Edits to a minibinder against a Gemmatimonadota four helix bundle protein

The target was a four helix bundle protein from Gemmatimonadota.

Target sequence: MGLRCLPMSSGLRDLRVWQEAVALAADVVRAVRPSIRRETKVVSDAIMTTALSVASHIADGFARPSAAEQRESYLAAKRALLRLESEMAVARQAELFPAGSFGDITARGGQVSRLLTGYLVYLDRQITERDGAGPSPTPSTPPNVTTRDSARVPA

Starting binder sequence: EEEEEEEEEEEYYYDAILQKPWNELKKRIKDEGATKEELKAEIRKILKDVADSDKVEDFIDKVVDEIVREVQ

Predicted structure:
């Protein structure tokens, strides 16, 4: 018997990759905010916007009804993470922020990337089984996994 | 080499399965006094239908160490 205090939270709040992406964005904001000034504003805004978008793409994907739509959003999150790395590299090479400002952020970014990759593997399996890509059908997936999204045509 | 890629893909798949129960697993250590061995047993139960027990134990060890670090 699990100790369940409240049967409540939205699945998004429980999703580890989302939690890590929010923490990543918060780390970025904390690292950048003290050094915002005229000379750093363009790069600071870009870095903070991109960090926020990683978590936003995950939330958008989680809300989508089909595995293919979710996959597109999580790929967008991975692209945003690479963009963030590129923007931080620019900031580092231009010496816009104190040395070491992004240290912990690199490790957390790697963790978010790992968790996104895991979820993409999961989704690719869902999509492959739905498209019948195997040489012969081997139905190991529950048939009801598809009831809400792929068998219906939304407007 | 093909076997290594399949094992890495399986570990990614295990990561995906553990994403939703992650907070509950952390609460087991942080709030309920669970030991590392108790937590391993719980993760093993979660993964039992999808994992080869010989290979999954290294993954479980890494995950438990990760959870303990996050709680500390």
């Amino acid at each position: 018997m699990g100790l369940r205090c409240l049967p409540m939270s939205s699945g998004l709040r429980d999703l580890r990759v989302w939690q890590e992406a929010v923490a990543l964005a918060a780390d970025v904001v904390r690292a950048v905010r003290p050094s915002i000034r005229r000379e750093t504003k363009v790069v600071s805004d870009a870095i903070m916007t991109t960090a926020l978008s990683v978590a936003s793409h995950i939330a958008d994907g989680f809300a989508r009804p089909s595995a293919a739509e979710q996959r597109e959003s999580y790929l967008a999150a991975k692209r945003a993470l690479l963009r963030l790395e590129s923007e931080m590299a620019v900031a580092r090479q231009a010496e816009l922020f104190p040395a070491g400002s992004f240290g912990d952020i690199t490790a957390r970014g790697g963790q978010v990337s790992r968790l996104l990759t895991g979820y993409l593997v999961y989704l690719d399996r869902q999509i492959t089984e739905r498209d019948g890509a195997g040489p012969s059908p081997t139905p190991s997936t529950p048939p009801n996994v598809t009831t809400r999204d792929s068998a219906r045509v939304p407007a | 080499e093909e076997e290594e890629e399949e094992e890495e893909e399986e570990e990614y798949y295990y990561d995906a399965i553990l994403q939703k129960p992650w907070n509950e697993l952390k609460k087991r250590i942080k709030d309920e006094g669970a030991t590392k061995e108790e937590l391993k047993a719980e993760i093993r139960k979660i993964l039992k239908d999808v994992a080869d027990s010989d290979k999954v134990e290294d993954f479980i060890d890494k995950v438990v160490d990760e959870i303990v670090r996050e709680v500390q």

All structures and binding changes described here were computed rather than measured, and reflect how each variant's interface fared in prediction.

The first candidate changed the binder's glutamate 10 to leucine and lysine 20 to phenylalanine, and came out behind the starting design in the prediction. Both residues sat on the first helix, where Glu10 had formed a salt bridge with target Arg125 and Lys20 had grazed target Asp14, Leu15 and Phe62. The variant could not be placed reliably. Losing the salt bridge may have hurt, but the edits' effects could not be separated.

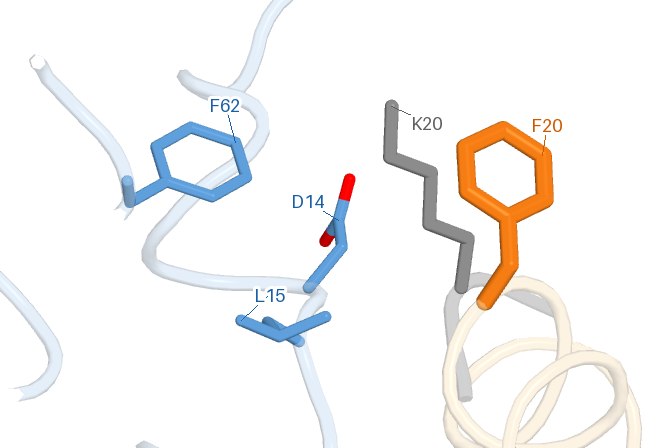
Lysine 20 to phenylalanine, overlaid on the earlier pose, with the old side chain gray, the new one orange and target Asp14, Leu15 and Phe62 blue. Each close-up shows one of several predicted models, with close polar atoms joined by dashes; the text follows the consensus of the predictions, so the two can differ.

Changing glutamate 10 to arginine and glutamate 70 to isoleucine gave a candidate predicted to bind far more weakly than the start. Binder Glu10 had paired with target Arg125, and Glu70, on the binder's third helix, with target Arg16. No dependable pose emerged, though reversing one charge and removing the other plausibly suited these arginines poorly.

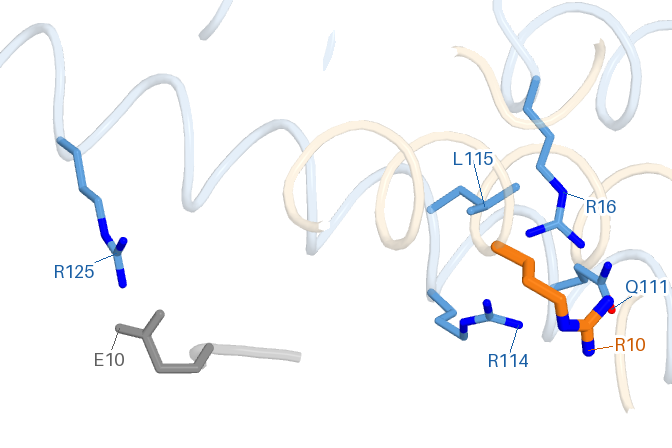
Glutamate 10 to arginine, overlaid on the earlier pose, with target Arg16, Arg114 and Arg125.

With lysine 20 to methionine alone, the binder fell behind the starting design in the prediction. Its placement became uncertain, which the lysine's faint contacts did not readily explain. Since both hydrophobic replacements appeared in losing candidates, a positive charge near target Asp14 may have been useful.

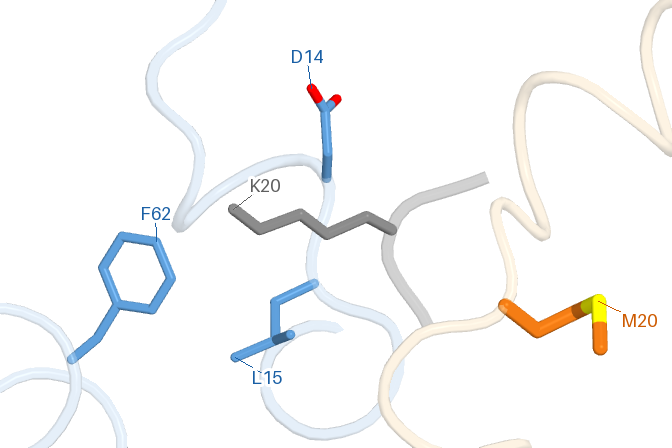
Lysine 20 to methionine, overlaid on the earlier pose near target Asp14, Leu15 and Phe62.

Next came alanine 16 to glycine, in the first helix, and this candidate was predicted to bind far more tightly. The alanine had rested against target Gly118, Tyr119 and Tyr122, which the glycine only brushed. The binder shifted, bringing its Ile17 against target Tyr122 while its Gln19 lost contact with target Leu15. Glycine usually costs helix stability, but here removing a methyl group probably let the helices settle together more comfortably. This became the current lead.

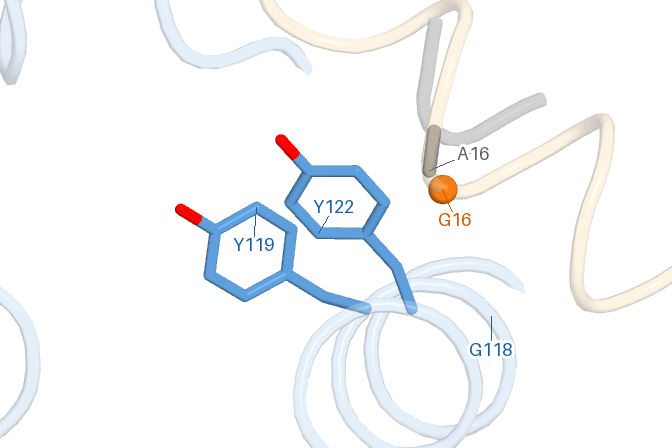
Alanine 16 to glycine, facing target Gly118, Tyr119 and Tyr122.

On that background, aspartate 15 to glutamate left predicted binding about the same. The pose moved, and the longer side chain kept the salt bridge to target Arg114 while also lying against it. The extra reach brought no evident benefit, and the edit was dropped.

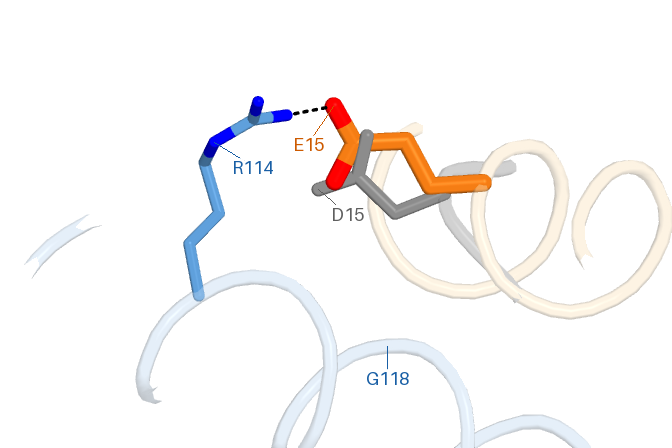
Aspartate 15 to glutamate, with target Arg114 and Gly118.

A candidate combining tyrosine 12 to lysine and tyrosine 13 to glutamine came out behind the current lead in the prediction. Binder Tyr12 had covered target Arg114, Thr117, Gly118 and Val121, whereas lysine reached only Thr117 and Val121. Binder Tyr13 had lain against target Val121, Tyr122 and Arg125, of which glutamine kept only Arg125, adding a hydrogen bond to it. The salt bridge from binder Glu9 to that arginine also disappeared. The broad rings probably covered this target helix better than slender polar chains could.

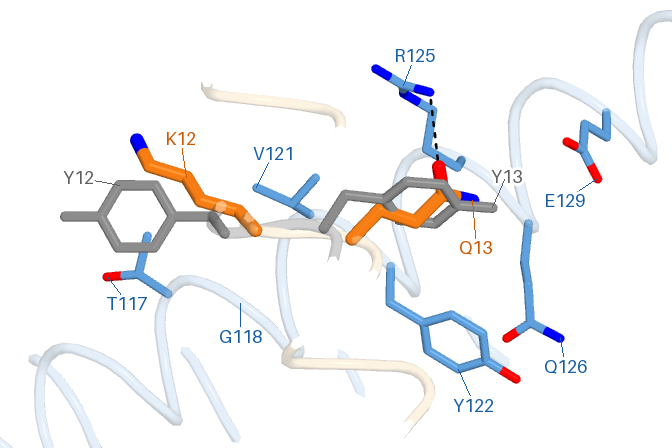
Tyrosine 12 to lysine and tyrosine 13 to glutamine, with target Thr117, Gly118, Val121, Tyr122 and Arg125.

The single edit of tyrosine 12 to leucine was predicted to weaken binding. In a shifted pose, leucine still met target Arg114, Thr117 and Gly118 but no longer Val121. Hydrophobicity alone was apparently insufficient, as neither leucine nor lysine spanned the whole patch that tyrosine had.

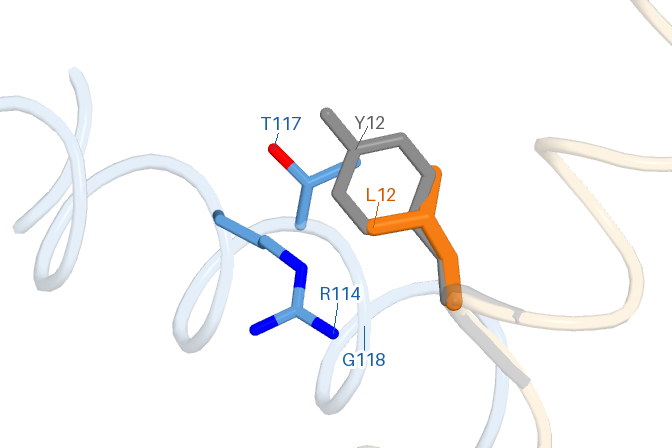
Tyrosine 12 to leucine, with the old binder overlaid on the new pose beside target Arg114, Thr117 and Gly118.

Changing isoleucine 17 to tyrosine put the binder far behind the current lead in the prediction. The isoleucine had leaned on target Tyr122, and the variant had no trustworthy placement. A bulky ring may not have fitted the arrangement that binder Gly16 allowed.

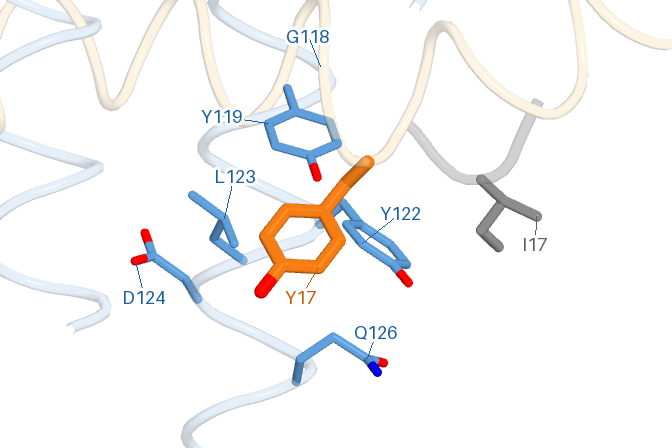
Isoleucine 17 to tyrosine, overlaid on the earlier pose, with target Tyr119, Tyr122, Leu123 and Gln126.

Aspartate 15 to glutamate was then paired with glutamate 66 to arginine, and the candidate was predicted to bind more weakly. From the binder's third helix, Glu66 had formed salt bridges with target Arg16 and Arg114 and a hydrogen bond with target Gln111. Arginine instead put a positive charge beside Arg16, while binder Glu15 now only skimmed Arg114. Because the edit at position 15 had been neutral alone, the charge reversal was the likelier cause.

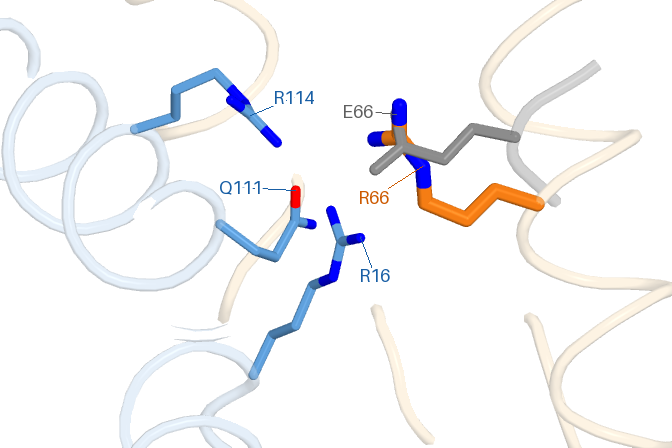
Glutamate 66 to arginine, with target Arg16, Gln111 and Arg114.

The candidate carrying glutamate 66 to aspartate came out behind in the prediction. The shorter side chain scarcely reached target Arg16 and lost the glutamate's salt bridges and hydrogen bond. Since the charge was unchanged, length seemed to matter here too.

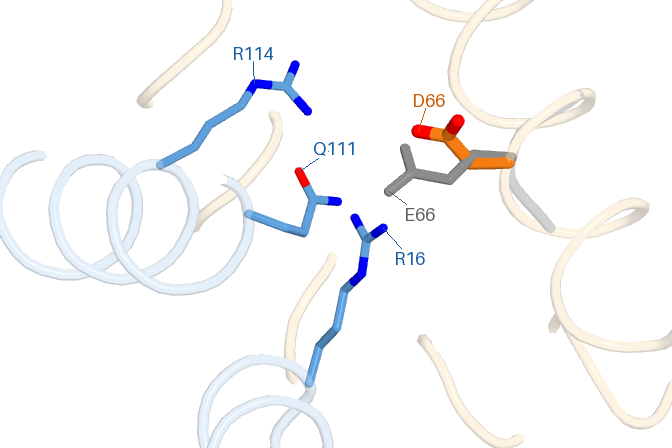
Glutamate 66 to aspartate, with the old binder overlaid on the new pose near target Arg16, Gln111 and Arg114.

With tyrosine 12 to phenylalanine and glutamate 66 to valine together, predicted binding was much weaker. The pose was too uncertain to read new contacts from. Phenylalanine retained the ring, but valine could not reproduce the glutamate's polar links to target Arg16, Gln111 and Arg114. That made position 66 the stronger suspect, although a role for the tyrosine hydroxyl remained possible.

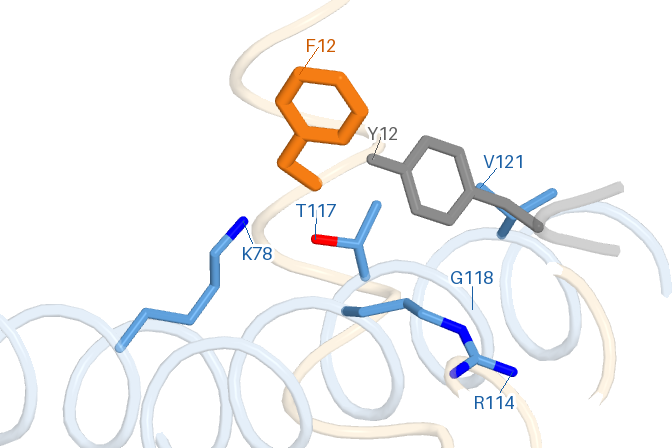
Tyrosine 12 to phenylalanine, overlaid on the earlier pose, with target Arg114, Thr117, Gly118 and Val121.

Another candidate changed aspartate 15 to isoleucine and glutamate 42 to isoleucine, and came out ahead in the prediction. Binder position 15 traded its salt bridge with target Arg114 for packing against Arg114, Leu115 and Gly118. Position 42, on the binder's second helix, went from no consistent contact to a glancing one with target Leu6. The contacts suggested that Ile15 suited the nonpolar surface of the neighbouring leucine and arginine stalk, but neither edit was tested alone. Both joined Gly16 in the current lead.

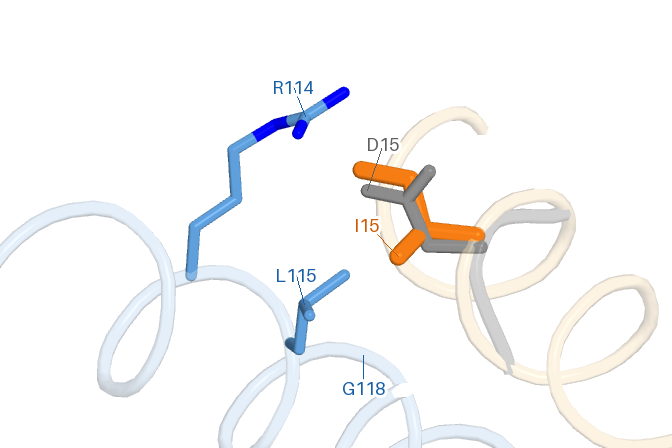
Aspartate 15 to isoleucine, with the old binder overlaid on the new pose beside target Arg114, Leu115 and Gly118.

Against this new lead, lysine 45 to glutamate made little difference to the prediction. This second-helix residue went from brushing target Leu3 to brushing target Gly2, probably too marginal a contact for its charge to matter. The current lead kept its lysine.

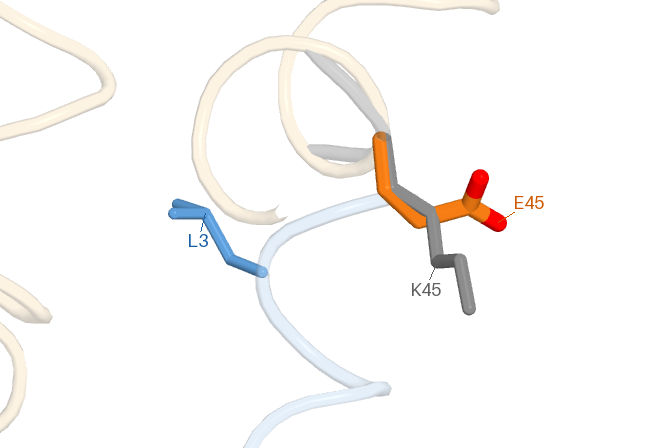
Lysine 45 to glutamate, near target Leu3.

Lysine 55 to valine, on the third helix, came out roughly level in the prediction and was not retained. Neither side chain made lasting contact with the target.

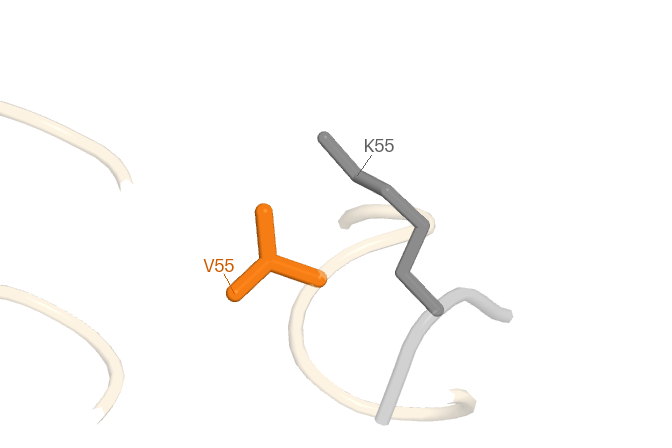
Lysine 55 to valine, with no target residue close enough to draw.

Combining glutamate 9 to glutamine with glutamate 24 to aspartate left predicted binding essentially unchanged. Binder position 9 exchanged its salt bridge to target Arg125 for light contact with Val121 and Arg125. Binder position 24 stopped resting on target Leu6 and grazed target Pro7 and Ser9. These interactions looked dispensable, perhaps partly because binder Glu10 could also pair with Arg125. Neither edit was carried forward.

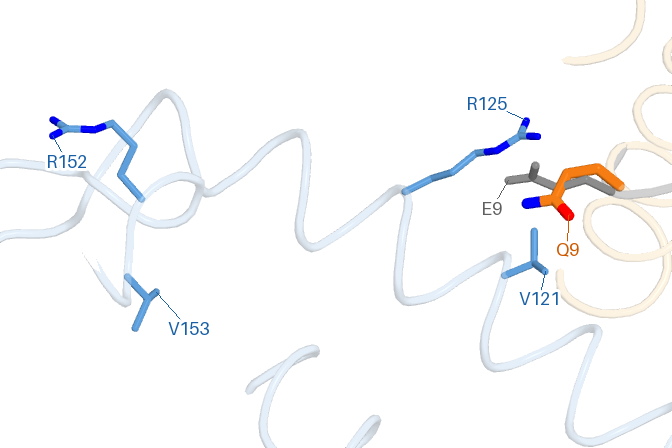
Glutamate 9 to glutamine, with target Val121, Arg125, Arg152 and Val153.

The candidate with glutamate 70 to phenylalanine was predicted to bind more weakly than the current lead. The glutamate had formed a salt bridge with target Arg16 while sitting near the like charge of target Glu20, and phenylalanine found no stable partner. The salt bridge was apparently worth more than any relief from repulsion.

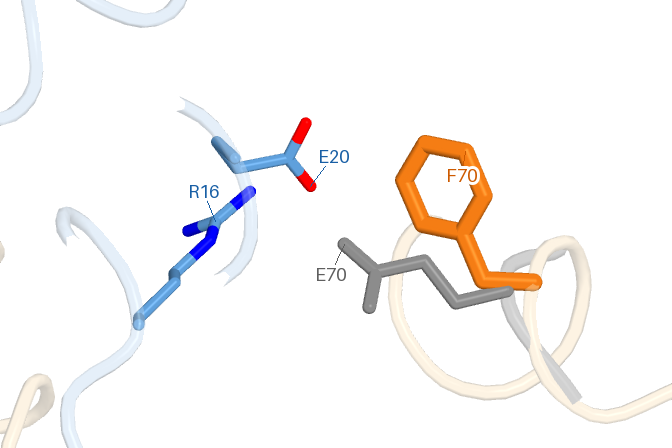
Glutamate 70 to phenylalanine, with target Arg16 and Glu20.

The best design overall carried alanine 16 to glycine, aspartate 15 to isoleucine and glutamate 42 to isoleucine. It was predicted to bind far more tightly than the start, with a confidently modelled interface.

Final binder sequence: EEEEEEEEEEEYYYIGILQKPWNELKKRIKDEGATKEELKAIIRKILKDVADSDKVEDFIDKVVDEIVREVQ

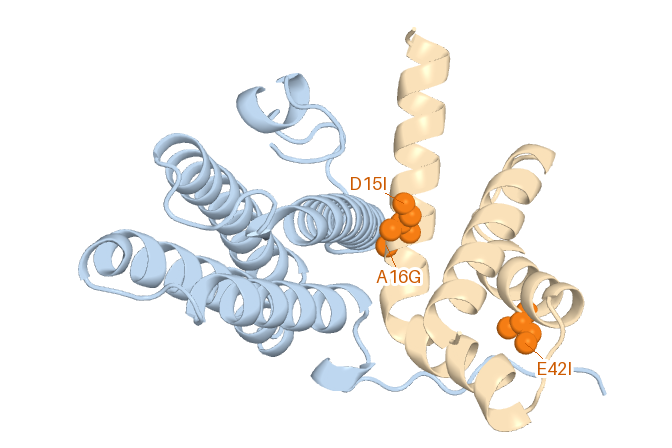
The final complex, with the target pale blue, the binder pale orange and side chains that differ from the start as orange spheres.

Taken together, the predictions favored a binder helix fitted closely against the target helix from Arg114 to Arg125. The clearest gain came from glycine at binder position 16. Around it, they favored tyrosines at 12 and 13 and isoleucines at 15 and 17, although Ile15 was tested only alongside Ile42. Binder Gln19 hydrogen-bonded to the backbone of target Arg16, Val17 and Leu115, and binder Trp22 lay against Arg16, but neither was varied.

The predictions also favored acids facing the target's arginines: a full-length glutamate at binder position 66 for Arg16 and Arg114, another at 70 for Arg16 and, less certainly, one at 10 for Arg125. They argued against lysine or leucine at binder position 12, a large ring at 17, hydrophobic replacements at 20 or 70, and shortening the side chain or removing the negative charge at 66. The edits tried at 9, 24, 45 and 55 were tolerated but brought no predicted gain.